# Side-chain preferences at the interface of a minibinder and a jacalin-type lectin domain

The target is a jacalin-type lectin domain-containing protein from Pseudomonadota. Its binding site combines an exposed β-strand near the amino terminus with neighbouring strands and loops, which present both hydrophobic and polar side chains.

Target sequence: MKMLAGQNQMSYGGHGGDFRSIQDTGGQQVLIRSGSLIDSIQIGNIKYGGNGGGATANFQLPPDGTFTLLRMCSNKNVISYLKLICNGIIYESGETSGNGDLDFGKGVKVSFAGISSGTYIDMILFKTYF

Starting minibinder, 91 residues: MLEELLRKLVEELKAIDFASEEIKKNALGEILKIVFRFSKKHGLLVARIDVYELDPKIRVIDAFFSDGEEDLILRIYFNIETYKLTHEILN

Predicted structure:
């Protein structure tokens, strides 16, 4: 196991779906579709997840690809809620779960490093900048 | 050495005051904050942290640590209903 200085990864979610790694997201448009769960995340021209839900977040990543992750919830082994700040604007998608959700308060700076998905978003892997 | 540090981390995690409603509401976040703070304080490398459900009530945090000589996994089992925390240290 190797960790580079200043590079930490964190994943949250379930074990299902198909994993794809993600790199070089700077400047890409992000579209999140959701209902009670997170149905899909599209980054640039690549869509992860299924066809359900409605558009609940649409934003452009800054050149370094980073944003502030505030909170995530999971339900039934998939991601049910995302709250984040990108370019000073708060975006919320999905619905919160009960106790035990992942809430960072002031947030943690992250970038996308991977997504596991199928009909929904099963898991998101982040690079963290603690 | 690394195992001893991880046991100290577990002691800090078990000292979290889950009587607080604010902490209860953000229990996993509090656990992760302590893990990251501890690793920074002690110069530990954390290659990856995976957070997942074992069942509807049990969340698992697998934290992959290295001190440059050993690599160990601290697996934290957290019951989101009772706020009980248990652990394993894996090679």
């Amino acid at each position: 196991m190797k960790m580079l200085a200043g590079q930490n990864q964190m994943s949250y979610g379930g074990h299902g779906g198909d994993f794809r790694s993600i790199q070089d997201t700077g400047g890409q448009q992000v579209l999140i579709r959701s209902g009670s769960l997170i149905d899909s995340i599209q980054i640039g021209n690549i869509k992860y997840g299924g066809n359900g839900g409605g558009a609940t977040a649409n934003f452009q990543l800054p050149p370094d690809g980073t944003f502030t992750l505030l909170r995530m919830c999971s339900n039934k082994n998939v991601i049910s809620y995302l709250k984040l700040i990108c370019n000073g604007i708060i975006y919320e998608s999905g619905e919160t779960s009960g106790n035990g959700d992942l809430d960072f308060g002031k947030g943690v700076k992250v970038s996308f490093a991977g997504i596991s998905s199928g009909t929904y978003i099963d898991m998101i892997l982040f690079k963290t900048y603690f | 050495m690394l195992e001893e540090l991880l046991r100290k981390l577990v002691e800090e995690l078990k000292a979290i005051d889950f009587a607080s409603e604010e902490i209860k509401k953000n229990a996993l976040g509090e656990i992760l904050k302590i893990v990251f703070r501890f690793s920074k304080k002690h110069g530990l490398l954390v290659a990856r942290i995976d957070v997942y459900e074992l069942d509807p009530k049990i969340r698992v945090i697998d934290a992959f640590f290295s001190d440059g000589e050993e690599d160990l996994i601290l697996r934290i089992y957290f019951n989101i209903e009772t706020y009980k925390l248990t652990h394993e240290i894996l090679n």

Structures and outcomes alike are computed rather than measured, with binding assessed from predicted complexes.

In the starting design, strand 1 of the binder pairs with the target strand, the backbones of Ile49 and Val51 hydrogen bonding to the target's Gln9, Ser11 and Gly13. Helix 2 of the binder rests against the target's Gly100–Phe104 loop and Phe130. Each step makes a mutation in the running best, the highest-ranked binder so far.

## The paired strand and its surroundings

The first step mutates Phe64 to Met, at a strand 2 position with no persistent target contact. The mutation is predicted to be affinity-neutral. Methionine also stays clear of the target, and although the binder's Asn26 gains a hydrogen bond to the backbone of target Asp103, Phe64 is retained.

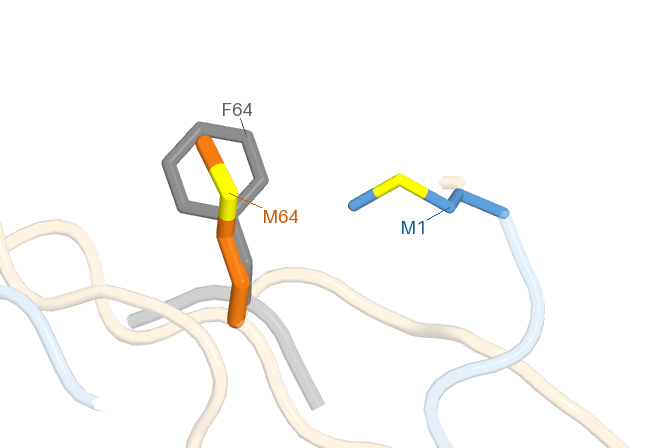
Phe64 to Met near target Met1, with the old side chain in gray, the new one in orange and the target in blue. Each close-up shows one of several predicted models, with close polar atoms joined by dashes; the text follows the consensus of the predictions, so the two can differ.

Leu44 to Met alters a binder loop residue that likewise has no stable partner on the target. In this variant, predicted recognition of the target is about equal to that of the running best. The neighbouring Leu45 now meets target Leu4, but methionine forms no lasting contact, so the exchange probably matters little. Leucine stays.

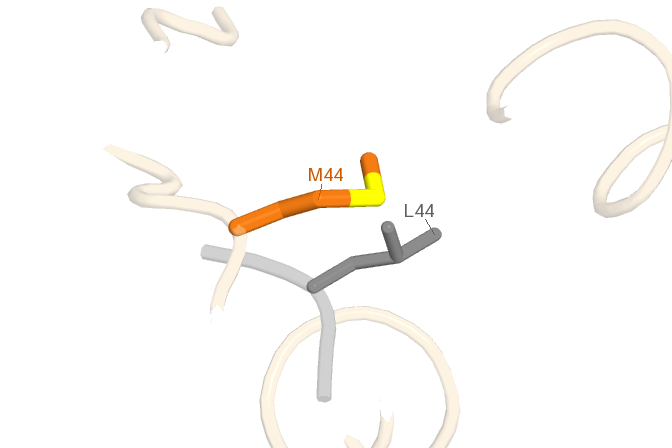
Leu44 to Met, with no target residue near enough to be drawn.

Glu53 to Asp shortens a strand 1 side chain that hydrogen bonds to target Ser74. The mutation has a neutral influence on modelled binding and is not kept. Aspartate bonds to and rests against target Tyr12 instead, while contacts around target Phe104 rearrange. Trading polar partners while keeping the same charge appears to be an even exchange.

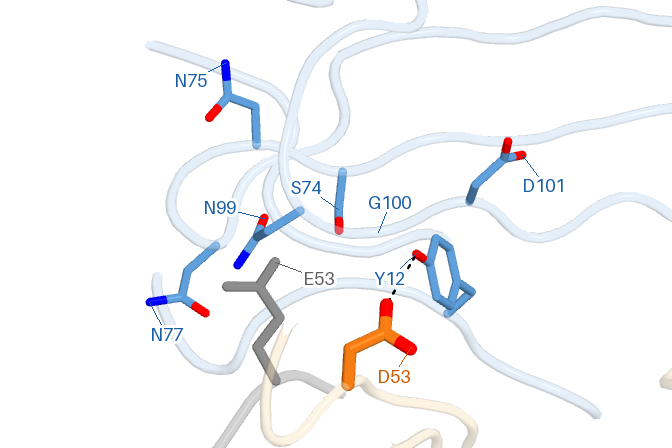
Glu53 to Asp, with target residues including Tyr12, Ser74 and Asp101.

Ala47 to Trp enlarges a strand 1 residue that sits against target Met3. Relative to the running best, it makes the design a far poorer predicted binder. No reliable bound arrangement emerges, so new contacts cannot be assigned. A plausible cause is that the bulky indole has no room beside the target's amino-terminal segment. Alanine stays.

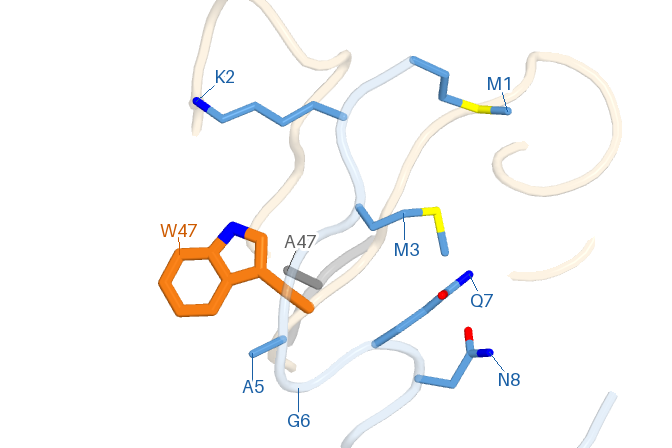
Ala47 to Trp, with target residues including Met3, Gln7 and Asn8.

Arg48 to Ala truncates the next residue of the strand, which only grazes target Gln9, Ser11 and Leu125. If this mutation is made, binding is likely to be far poorer, and it is set aside. The binder can no longer be placed with confidence. Arginine's faint contacts do not explain so large a loss, although its charge or reach may contribute.

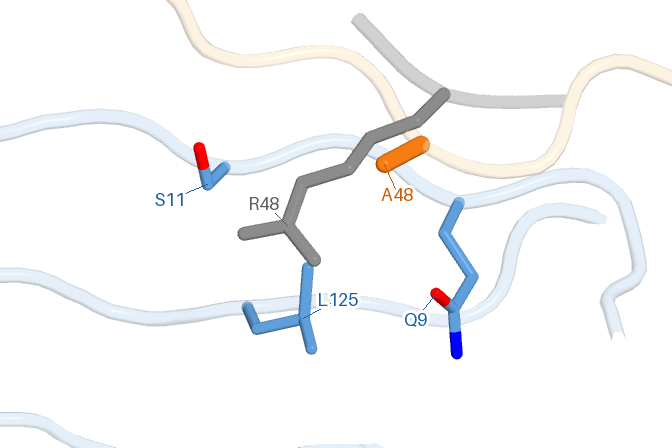
Arg48 to Ala, with target Gln9, Ser11 and Leu125.

Phe36 to Gln replaces a helix 2 ring that leans on target Phe130. With this mutation, the binder likely ranks alongside the running best, which is unchanged. Glutamine still lies against Phe130, suggesting that this contact does not require an aromatic partner.

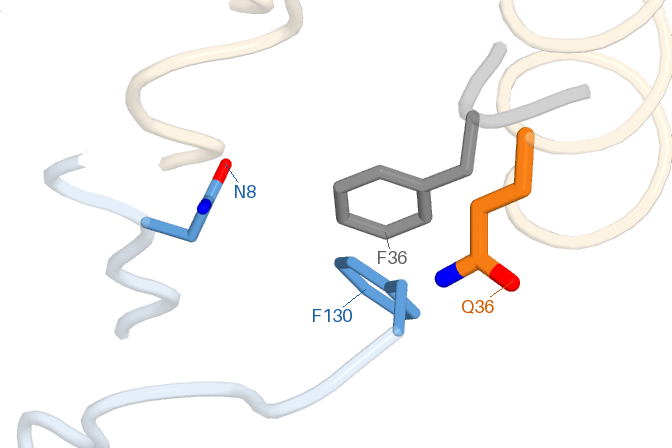
Phe36 to Gln, with target Asn8 and Phe130.

Ile49 to Phe changes a strand 1 residue whose backbone pairs with target Gln9 and Ser11. The computed effect is affinity-neutral, and isoleucine remains. Phenylalanine preserves the pairing and reaches target Met10 and Phe130, but the binder's Leu32 loses contact with target Phe104. The larger ring may redistribute hydrophobic packing without improving it.

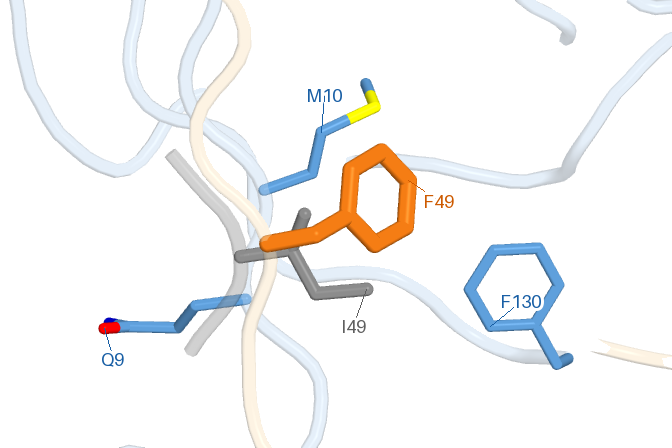
Ile49 to Phe, with target Gln9, Met10 and Phe130.

Arg48 to Phe returns to the strand 1 arginine that lightly brushes target Gln9, Ser11 and Leu125. Recognition of the target is predicted to be poorer than in the running best, so arginine stays. The complex is too uncertain for its contacts to be read. Since neither alanine nor a large ring substitutes, the position may depend on a flexible, positively charged side chain.

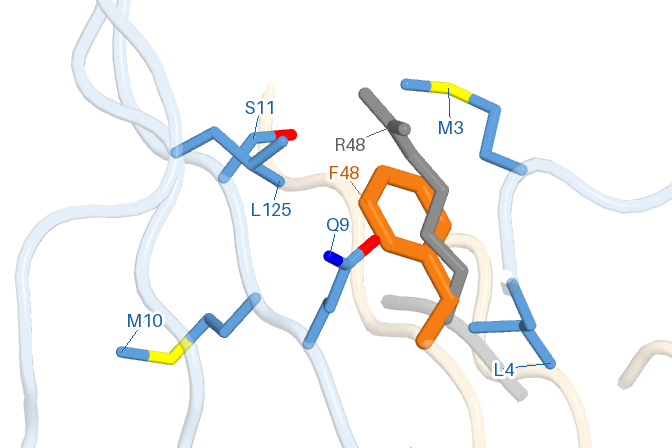
Arg48 to Phe, with target residues including Gln9, Ser11 and Leu125.

Asp50 to Tyr replaces a strand 1 carboxylate that hydrogen bonds to target Ser11. This mutation strongly disfavors predicted binding and is dropped. The variant has no dependable docked position. Tyrosine probably cannot reproduce the short polar link, and its ring may crowd the paired strands.

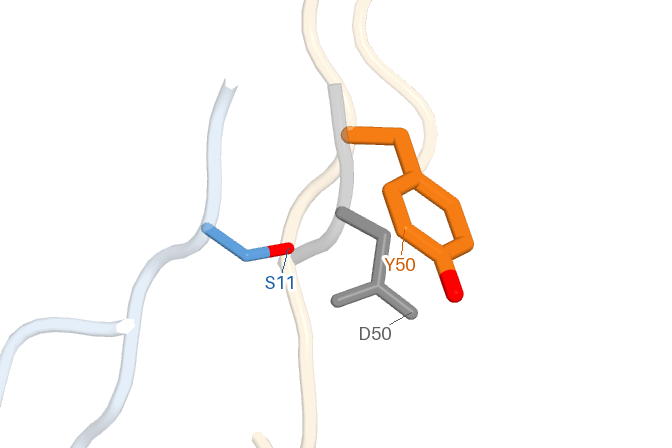
Asp50 to Tyr, with target Ser11.

Leu45 to Val puts a β-branched residue early in strand 1, where leucine has no consistent target contact. The result is a predicted binder roughly equivalent to the running best. Valine touches target Gln7, but this peripheral contact seems to add little, and leucine is retained.

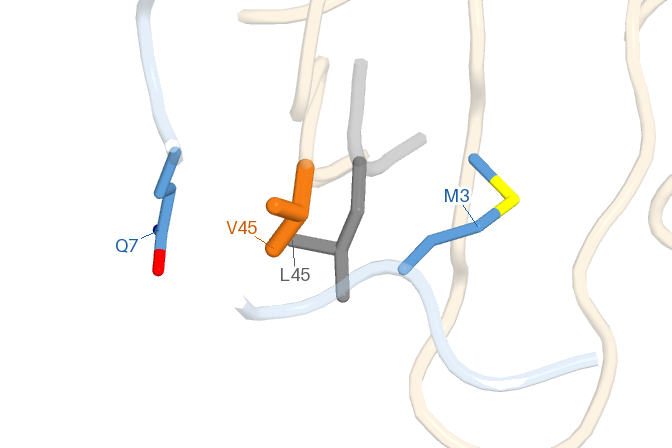
Leu45 to Val, with target Met3 and Gln7.

## Helix 2 and the loop before it

Asn26 to Thr changes a binder loop residue that lies against target Asp103. With this substitution, binding is expected to be far better, and the variant becomes the running best. Threonine keeps the same partner, and the new contacts arise along helix 2: Leu32 meets target Met10, Lys33 hydrogen bonds to the backbone of target Phe104, and Phe36 reaches target Asn8. Threonine may shape the loop so that the helix seats more closely.

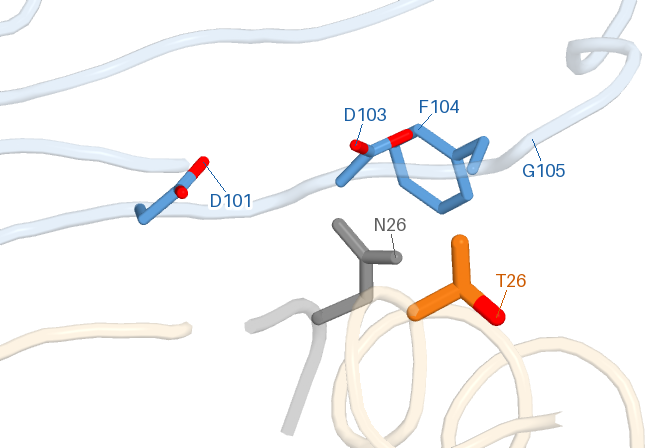
Asn26 to Thr, with target Asp101, Asp103, Phe104 and Gly105.

Gly29 to Lys adds a long side chain where helix 2 just skims target Leu102, Asp103 and Phe104. The binder likely ranks far below the running best, and glycine stays. Lysine contacts Phe104 and hydrogen bonds to the target backbone there and at Gly107. However, the binder's Lys33 loses its hold on Phe104, and Leu32 leaves target Leu102. The added bulk apparently displaces more useful interactions than it supplies.

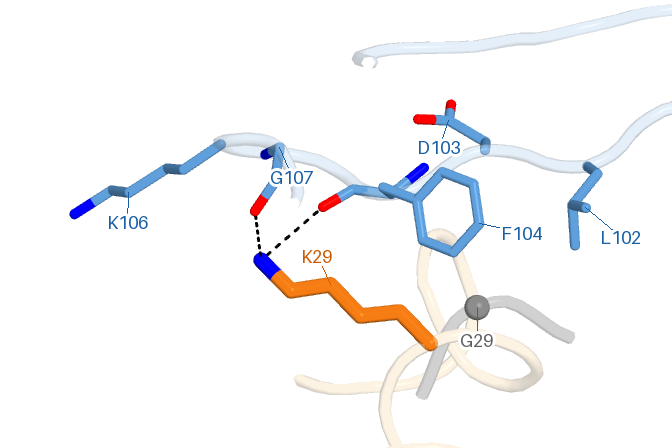
Gly29 to Lys, with target residues including Leu102, Phe104 and Gly107.

Thr26 to Lys places a positive charge at the loop position touching target Asp103. The mutation is predicted to be strongly affinity-reducing, so threonine is kept. Lysine touches Asp103 without forming a salt bridge. Despite gains elsewhere, the binder's Leu28, Leu32 and Phe36 lose contact with target Leu102, Met10 and Asn8, respectively. Together with the asparagine result, this suggests that the position acts through helix placement, which compact, β-branched threonine serves best.

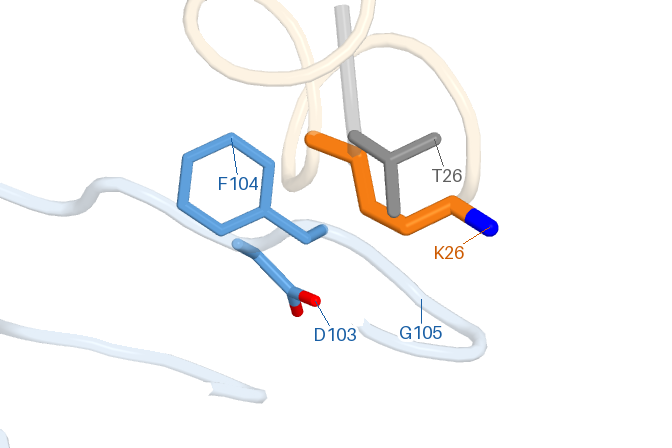
Thr26 to Lys, with target Asp103, Phe104 and Gly105.

## Strand 2 and the tip of strand 1

Phe65 to Ile alters a strand 2 residue with no sustained target contact. Predicted recognition of the target improves, and this variant, which also carries Thr26, becomes the running best. Isoleucine does not engage the target either. Elsewhere, the binder's Asp71 and Ile80 gain contacts with target Met3 and Asn99, while Leu28 and Phe36 lose those with target Leu102 and Thr128. These exchanges do not clearly explain the gain, which may reflect the binder's internal packing.

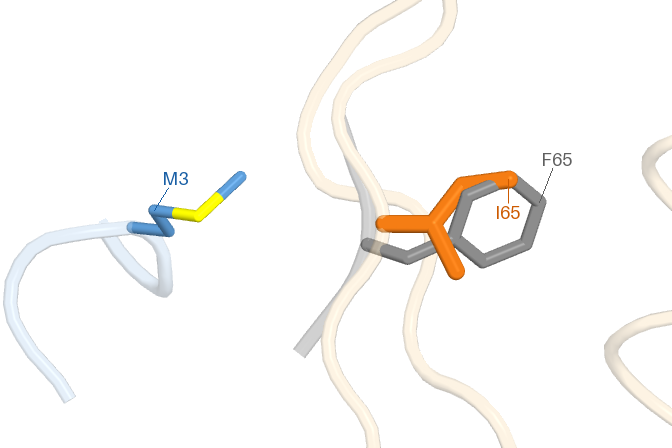
Phe65 to Ile, with target Met3.

Ile65 to Gln makes the same non-contacting position polar. The mutation strongly disfavors modelled binding, and isoleucine is retained. Glutamine finds no steady partner on the target, and the binder shifts. New contacts form, including a hydrogen bond from its Ser39 to target Asn8, but Thr26 leaves target Asp103 and Leu32 leaves target Met10 and Leu102. Position 65 probably supports the binding surface through hydrophobic packing, with isoleucine fitting better than phenylalanine.

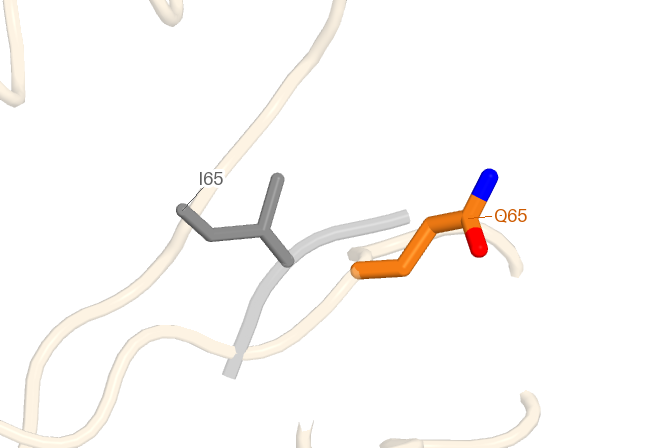
Ile65 to Gln, with the old binder superimposed on the new pose and no target residue close enough to be drawn.

Glu53 to Lys reverses the charge of a strand 1 residue that, in the running best, makes only glancing contact with target Ser74 and Asn77. The mutation yields a better predicted binder and is carried forward. Lysine lies against Ser74, hydrogen bonds to its backbone and forms a salt bridge with target Asp101. The binder's Leu28 also meets Asp101, and Arg59 bonds to the backbone of target Gly100. Charge complementarity is the likely reason, since neither glutamate nor aspartate can offer it to Asp101.

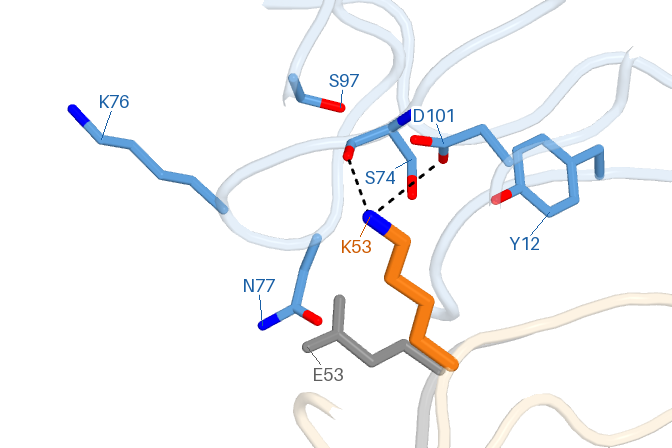
Glu53 to Lys, with target residues including Ser74, Asn77 and Asp101.

## The interface as a whole

The overall best design combines Asn26 to Thr, Phe65 to Ile and Glu53 to Lys. It is predicted to bind far better than the starting design, and its interface is modelled with confidence.

Final sequence: MLEELLRKLVEELKAIDFASEEIKKTALGEILKIVFRFSKKHGLLVARIDVYKLDPKIRVIDAFISDGEEDLILRIYFNIETYKLTHEILN

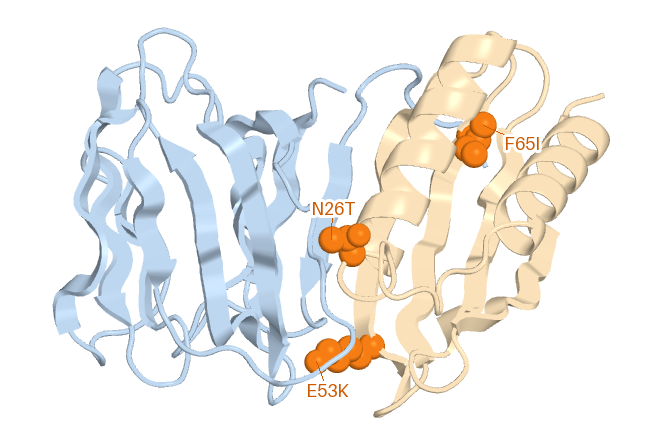
The final complex, with the target in pale blue, the binder in pale orange and the side chains that differ from the start as orange spheres.

The predictions favor a binder whose strand 1 pairs with the target's Gln7–Gly13 segment through the backbones of Val46, Ala47, Ile49 and Val51. Along that binder strand, they prefer a small residue at 47, arginine at 48, a short hydrogen-bonding side chain at 50 for target Ser11, and a positive charge at 53 for target Asp101.

On the helical side, they favor threonine at binder position 26 and glycine at 29. Hydrophobic Leu32 then sits against target Met10, Leu102 and Phe104, and Lys33 reaches the Phe104 backbone. Away from direct contact, binder position 65 does best with hydrophobic isoleucine. Positions 36, 44, 45, 49 and 64 tolerate the substitutions tried, without benefit.

The changes to avoid, according to the predictions, are large aromatic rings at binder positions 47, 48 and 50, truncation of Arg48, lysine at 26 or 29, and a polar residue such as glutamine at 65.